Substitutions in a minibinder against N-(5'-phosphoribosyl)anthranilate isomerase

The target is N-(5'-phosphoribosyl)anthranilate isomerase from Chloroflexota.

Target sequence: MIIVKICGLRDTEHALIAAESGADLLGFNFVEGVRRQLTEAAAFDVISAYRDRHGVGGPGLVGLFANQPLEFVNRVVRQCGMDYAQLCGDEPLEYWGDVDATVIRQIRVRDDIERQEALAKVLTAVGEAVSGGHIVLLDKHQAGALGGTGKSFDWTIAEQVARDYDILLAGGLDPENVSDAISIARPWGVDVSSGVETDGAKDASKIRAFVEAAKTADLG

Starting binder: MTYTEQLEAIIEANEEGGMSDDLDALFRALNEAIDGLKLSDEFFKRYDAAEDIVLEYRIAKARQ

Predicted starting complex, target first:
Amino acid sequence: MIIVKICGLRDTEHALIAAESGADLLGFNFVEGVRRQLTEAAAFDVISAYRDRHGVGGPGLVGLFANQPLEFVNRVVRQCGMDYAQLCGDEPLEYWGDVDATVIRQIRVRDDIERQEALAKVLTAVGEAVSGGHIVLLDKHQAGALGGTGKSFDWTIAEQVARDYDILLAGGLDPENVSDAISIARPWGVDVSSGVETDGAKDASKIRAFVEAAKTADLG
Amino acid sequence: MTYTEQLEAIIEANEEGGMSDDLDALFRALNEAIDGLKLSDEFFKRYDAAEDIVLEYRIAKARQ
């Protein structure tokens, strides 16, 4: 069964919608200076209300971080009850092992170098993360004016990595393209943030459509 | 300068000569200005592109 992660959640209502739609992972962003950033206090309030209404046995909770102090990460993990910490920065290897949650290592696939070189760099980074017992998320490298435009990267690179490793595939996914991405790359799971938003806010119908499209594509 | 023009300035500057602390500061000010505003899907596509540029700059700068 393919894993579905809904990322960038900022309120209890959309967390509940994602969970009830069948998402497996719910992402909450603590990276400084991004529009989806939650403060520790806001995230605690959102997640407490979510747990009060959803109950136990739901999706895993993921906190997103980039180059933040380990003490901060572990405090958020403890206080919010995060099951995972997604590391989006340049955190050193020894840092990964000291996180008090299962680590998801974000690895960016470069699109500004030769394809075989990009693949070799990705396989090296993925191998390092997996050898440490960590989960891998592949994302598109944003290399200029076309970044964030919704263009998907070459999913055949993801397919080659997925032959050997379980990966979460991210980067420009939405309800309309996720079935194709799954068919090509055959990933362990998929991740979406902006692809389930309208006018910068999470959209309940798009969240439901994304989860349905991803789970249906896994059956075909 | 409109919010969209500010985003395009960041994207264009990155293509021409790379990011800077001044452009990072411009982006931070933009972030505060748009907080709570209802803006279009088109705006957020450009915003996300600029945000990715700024984040890559911040990560690279931290390595120094």

Every complex described here is a predicted structure, and effects on binding are computed from those structures rather than measured.

If the starting binder is edited by Asp41Ser and Phe44Ser, it is predicted to bind less strongly. In helix 3, Asp41 hydrogen-bonds with target Asp199 and lies against Thr198, while Phe44 rests on target Arg35, Asp199 and Gly200. The mutant cannot be placed reliably, perhaps because two small serines leave this patch uncovered. The starting design remains the running best.

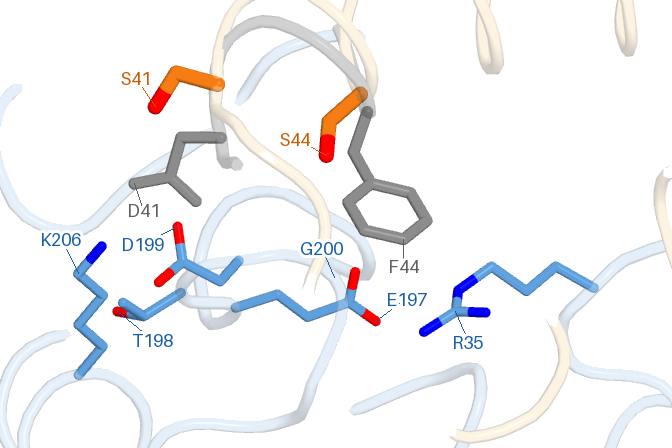
Asp41Ser and Phe44Ser near target Arg35, Thr198, Asp199 and Gly200, with old side chains gray, new ones orange and target residues blue. These views use one predicted model apiece and draw its polar contacts as dashes; the description keeps to bonds found in a majority of the models.

With Glu15Tyr in place, predicted binding rises. Glu15, in helix 1, touches target Ala145 and hydrogen-bonds to its backbone. Tyrosine lies against target Gly144 instead, and a flat ring may suit the exposed backbone of a glycine. This mutant becomes the running best.

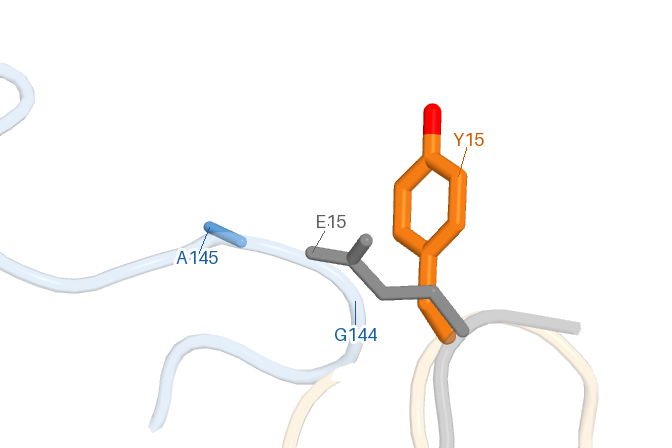
Glu15Tyr beside target Gly144 and Ala145.

If Leu39Lys and Glu56Leu are tested together, they are expected to come out far behind the running best. Loop residue Leu39 only grazes target Asp199, but Glu56 in helix 3 hydrogen-bonds to target His141, which a leucine side chain cannot do. No dependable binding mode emerges, and the two effects cannot be separated here.

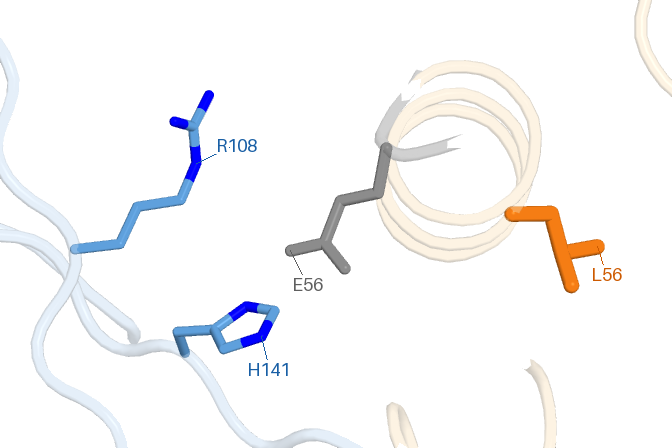
Glu56Leu, overlaid on the earlier design's pose, with target Arg108 and His141.

If the running best is edited by Glu56Ile alone, it is predicted to bind far less strongly. Its position on the target becomes uncertain. Isoleucine, like leucine, cannot keep the hydrogen bond to target His141, which suggests that this site needs a polar side chain.

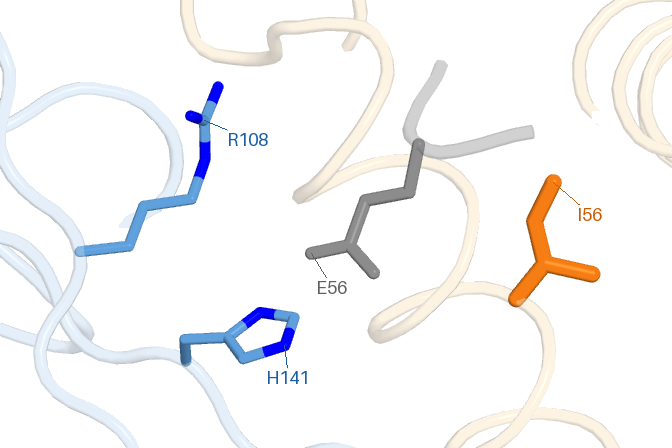
Glu56Ile, overlaid on the earlier design's pose, with target Arg108 and His141.

With Leu39Phe, Phe44Lys and Tyr47Leu in place, computed binding falls sharply. Binder residues Phe44 and Tyr47 both lean on target Arg35, whereas Leu39 is peripheral. The mutant has no trustworthy placement. Removing two rings and bringing a positive charge near an arginine is a plausible cause, though no substitution is isolated.

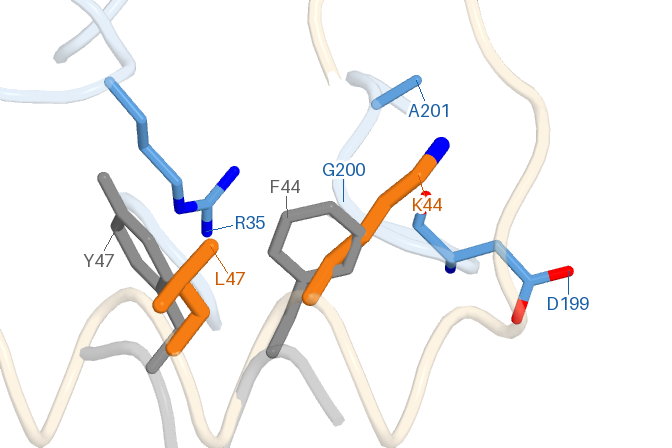
Phe44Lys and Tyr47Leu, overlaid on the earlier design's pose, with target Arg35, Asp199 and Gly200.

If Ser40Lys is tested, it is expected to come out far behind the running best. Ser40 sits in the loop before helix 3 and only brushes target Asp199, yet the lysine mutant yields no well-defined complex. The contacts do not explain so large a loss.

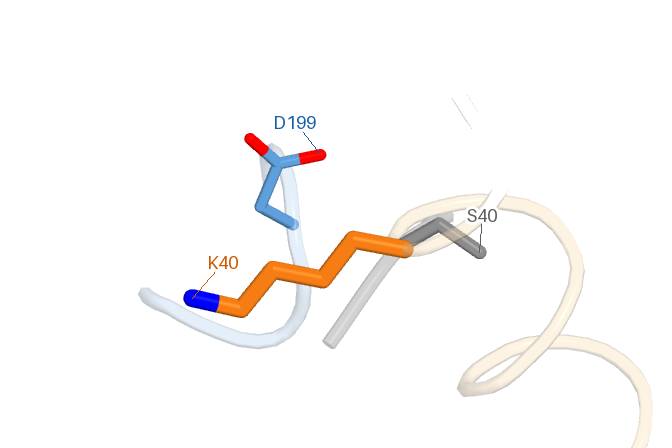
Ser40Lys beside target Asp199.

If the binder is edited by Leu39Tyr, Glu51Tyr and Arg63Asn, it is predicted to bind much less strongly. Leu39 hardly meets the target, but in helix 3 Glu51 touches target Val34 and hydrogen-bonds to the Arg35 backbone, and Arg63 forms a salt bridge with target Asp90. The mutant's binding mode is unresolved. Tyrosine may be too bulky to replace the glutamate, and neutral asparagine cannot keep the charge pair.

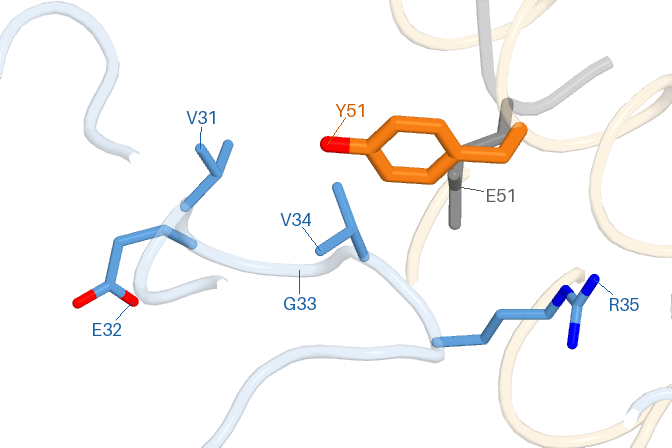
Glu51Tyr, overlaid on the earlier design's pose, with the target loop from Val31 to Arg35.

With Asn14Phe and Tyr47Phe in place, predicted binding rises greatly. In helix 1, Asn14 only skims target Gly144, whereas Phe14 settles against target Leu146, a natural hydrophobic partner. Phe47 keeps the contact with target Arg35, so the hydroxyl appears dispensable. Elsewhere, binder Asn31 now touches target Arg35 and hydrogen-bonds to the Gly33 backbone, and binder Arg58 bonds to the backbone of target Glu32. Either substitution could drive the gain, and both join Tyr15 in the running best.

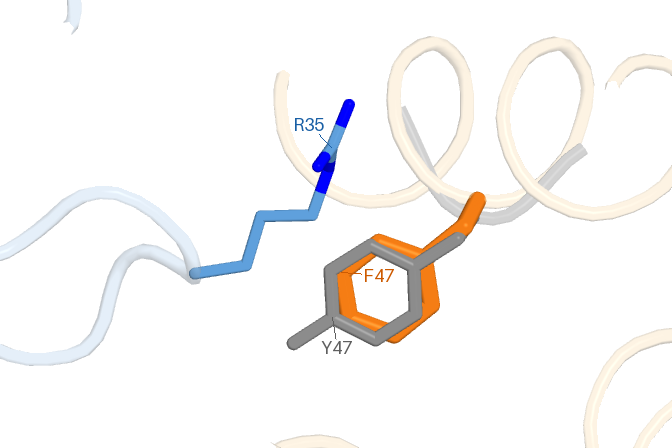
Tyr47Phe beside target Arg35.

If Arg58Asn and Ile59Glu are tested, they are expected to land far behind the running best. In helix 3, Arg58 hydrogen-bonds to the backbone of target Glu32 and Gly33, and Ile59 covers target Gly89 and Asp90. The mutant cannot be positioned with any certainty. Asparagine is probably too short to reach that backbone, and glutamate may be repelled by target Asp90.

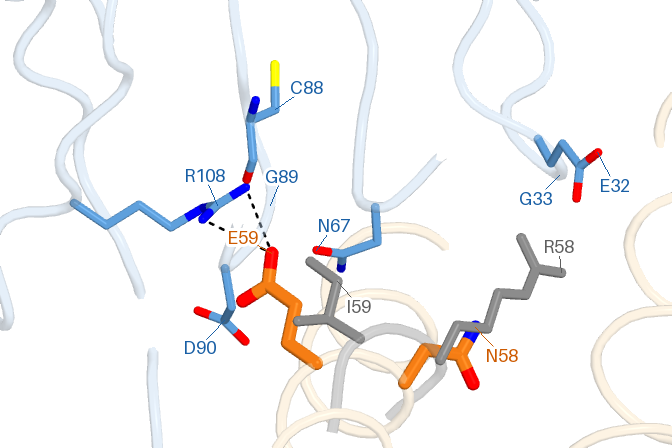
Arg58Asn and Ile59Glu near target Glu32, Gly33, Gly89 and Asp90.

If the binder is edited by Asp35Ile, Phe44Leu and Glu56Leu, it is predicted to bind far less strongly. No reliable complex results. Loop residue Asp35 gives up the charge that pairs with target Arg10, and position 44 loses its ring against target Arg35, Asp199 and Gly200. Glu56 only grazes target Ala143 in this running best, but a hydrophobic replacement was costly earlier, so all three may contribute.

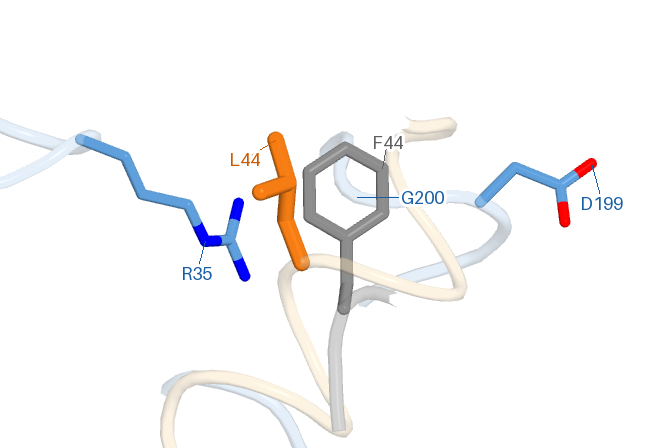
Phe44Leu, overlaid on the earlier design's pose, with target Arg35, Asp199 and Gly200.

With Asp35Trp, Asp48Tyr and Ala62Tyr in place, modelled binding falls steeply. Trp35 lies against target Arg10 without the former salt bridge. In helix 3, Tyr48 trades salt bridges with target Arg35 and Arg36 for a hydrogen bond to Arg35 and contact with both arginines and Ser194. Tyr62 bonds to the backbone of target Asn67, a residue the alanine scarcely reaches. Binder Ile11 also meets target Leu146, but binder Arg58 loses its bond to target Glu32 and binder Arg63 its packing against target Asp90. The new contacts apparently cannot make up for the lost charge pairs.

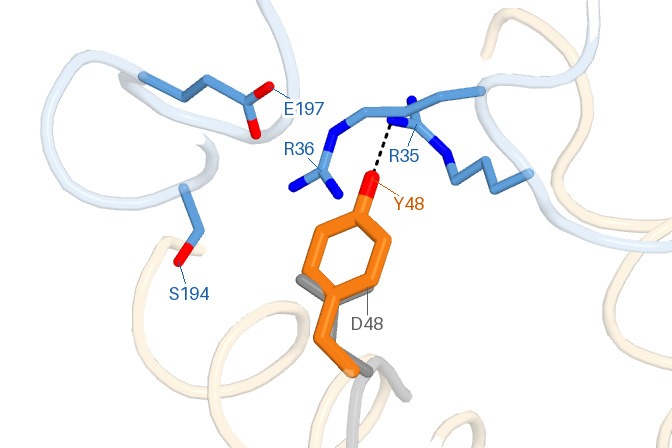
Asp48Tyr among target Arg35, Arg36, Ser194 and Glu197.

If Asn31Asp and Asp52Tyr are tested, they are expected to trail the running best by a wide margin. In helix 2, Asp31 keeps only faint contact with target Gly33 and Arg35, perhaps because it lacks asparagine's hydrogen-bond donor. In helix 3, Asp52 bonds to target His141 and touches Gln142, whereas Tyr52 leans on target Arg108. Binder Arg46 gains a bond to the backbone of target Leu146, but binder Asp41 and Arg58 lose contacts, suggesting a wider disturbance.

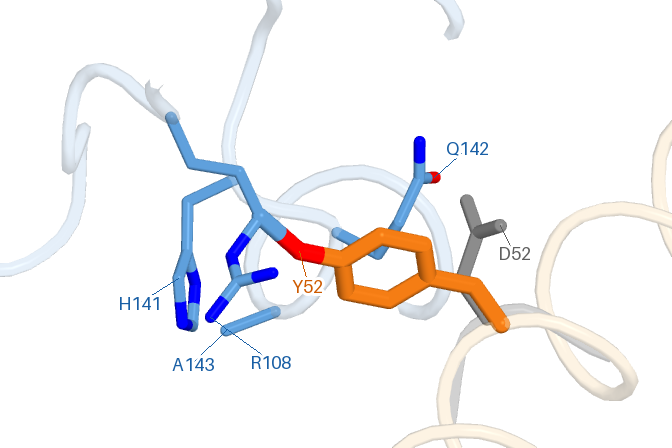
Asp52Tyr near target Arg108, His141, Gln142 and Ala143.

If the binder is edited by Phe14Ile, Phe44Ile and Asp52Met, it is predicted to bind much less strongly. The substitutions remove the ring on target Leu146, the ring on target Arg35, Asp199 and Gly200, and the carboxylate bonded to target His141. The mutant's placement is unreliable. Hydrophobic character alone may not replace these shapes and bonds, though the individual costs are unknown.

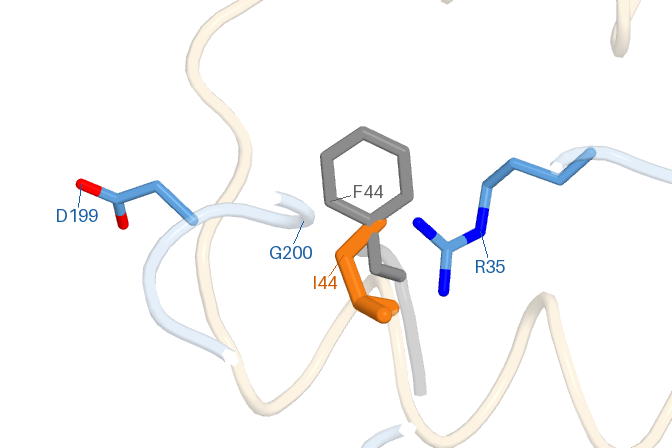
Phe44Ile near target Arg35, Asp199 and Gly200.

With Tyr15Glu, Ala50Leu and Ala62Glu in place, predicted binding rises. Tyr15 by now hydrogen-bonds to the backbone of target Leu146, and the restored glutamate only brushes that residue. In helix 3, Leu50 reaches target Leu146 where alanine has no steady contact, and Glu62 turns a marginal touch on target Asn67 into a hydrogen bond. Binder Ile11 also meets target Leu146, and binder Phe14 extends to target Gly144. These gains plausibly outweigh the lost bond, though no single substitution can be credited. All three enter the running best.

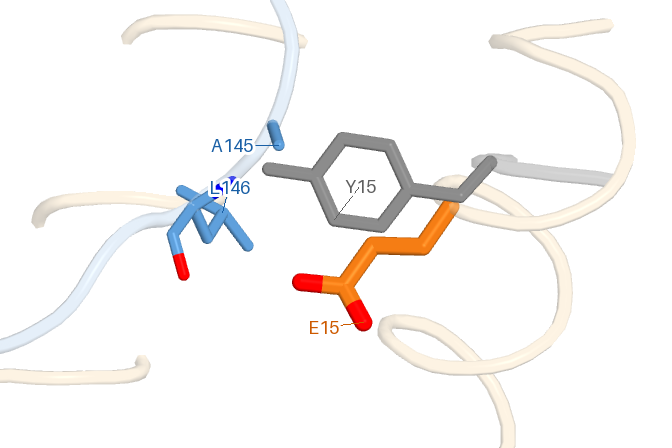
Tyr15Glu beside target Ala145 and Leu146.

If Asp22Glu and Asp52Glu are tested, they are expected to come out about level with the running best. Position 22, in helix 2, has no lasting target contact with either side chain. Glu52 touches target Gln142 as the aspartate does, and binder Ile53 picks up target Gly144. Keeping both charges probably explains the small effect, and neither substitution is carried forward.

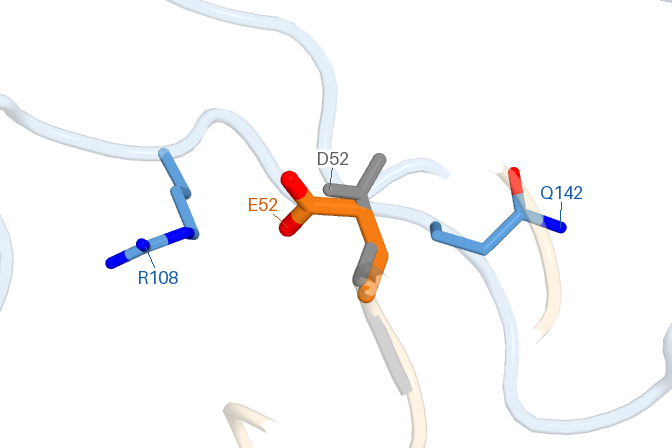
Asp52Glu near target Arg108 and Gln142.

If the binder is edited by Ile11Lys and Phe47Asp, it is predicted to bind far less strongly. Ile11 in helix 1 rests on target Leu146, and Phe47 in helix 3 on target Arg35. The mutant has no clear binding mode. Lysine is probably a poor neighbor for leucine, and although aspartate could in principle pair with arginine, it lacks the ring's broad surface.

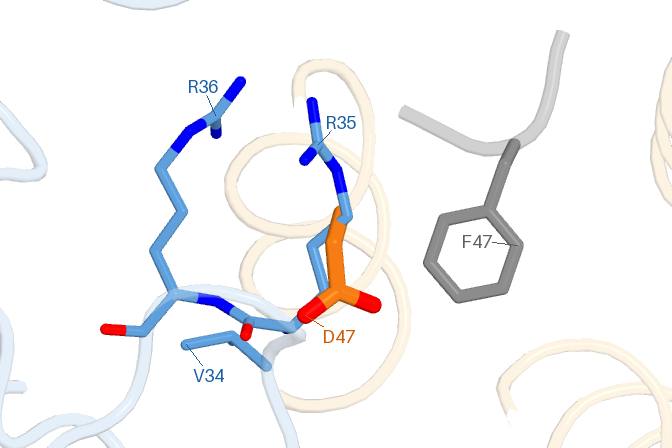
Phe47Asp, overlaid on the earlier design's pose, with target Val34, Arg35 and Arg36.

The best design overall carries Asn14Phe, Tyr47Phe, Ala50Leu and Ala62Glu, with position 15 back at its original glutamate. It is predicted to bind far better than the start, and its interface is modelled with confidence.

Final binder: MTYTEQLEAIIEAFEEGGMSDDLDALFRALNEAIDGLKLSDEFFKRFDALEDIVLEYRIAKERQ

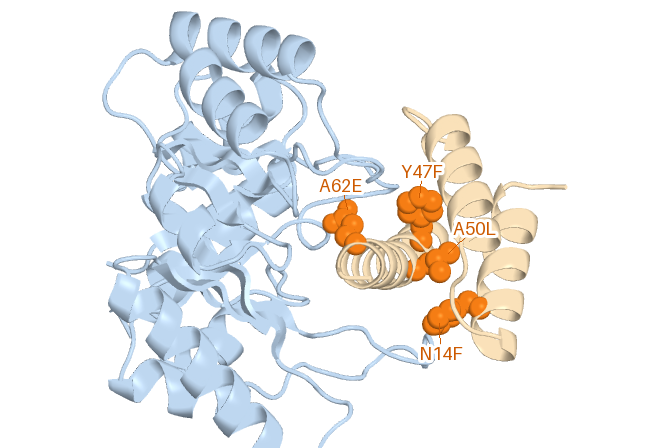
The final complex, with the target pale blue, the binder pale orange and side chains that differ from the start as orange spheres.

The predictions favor a binder that uses helix 3 for most of its contacts and surrounds target Arg35. That means aromatic rings at binder positions 44 and 47, an aspartate at 48 pairing with target Arg35 and Arg36, and a glutamate at 51 bonding to the Arg35 backbone. Binder Asn31 and Arg58 add hydrogen bonds to the backbone of the same target loop. Target Leu146 is best met by hydrophobic side chains, here binder Ile11, Phe14, Leu50 and Ile53.

Around these patches, the favored designs match polar partners: binder Asp35 with target Arg10, binder Asp41 with the backbone of target Asp199, binder Glu56 with target His141, and binder Glu62 with target Asn67. At target Asp90, binder Arg63 supplies the opposite charge and binder Ile59 the packing. Binder positions 22 and 52 accept either acidic residue.

The clearest things to avoid, each tested alone, are isoleucine at binder position 56 and lysine at 40. Combined substitutions argue less directly against removing the rings at 44 and 47, trading salt bridges for bulky aromatics, and putting charges at the hydrophobic positions 11 and 59.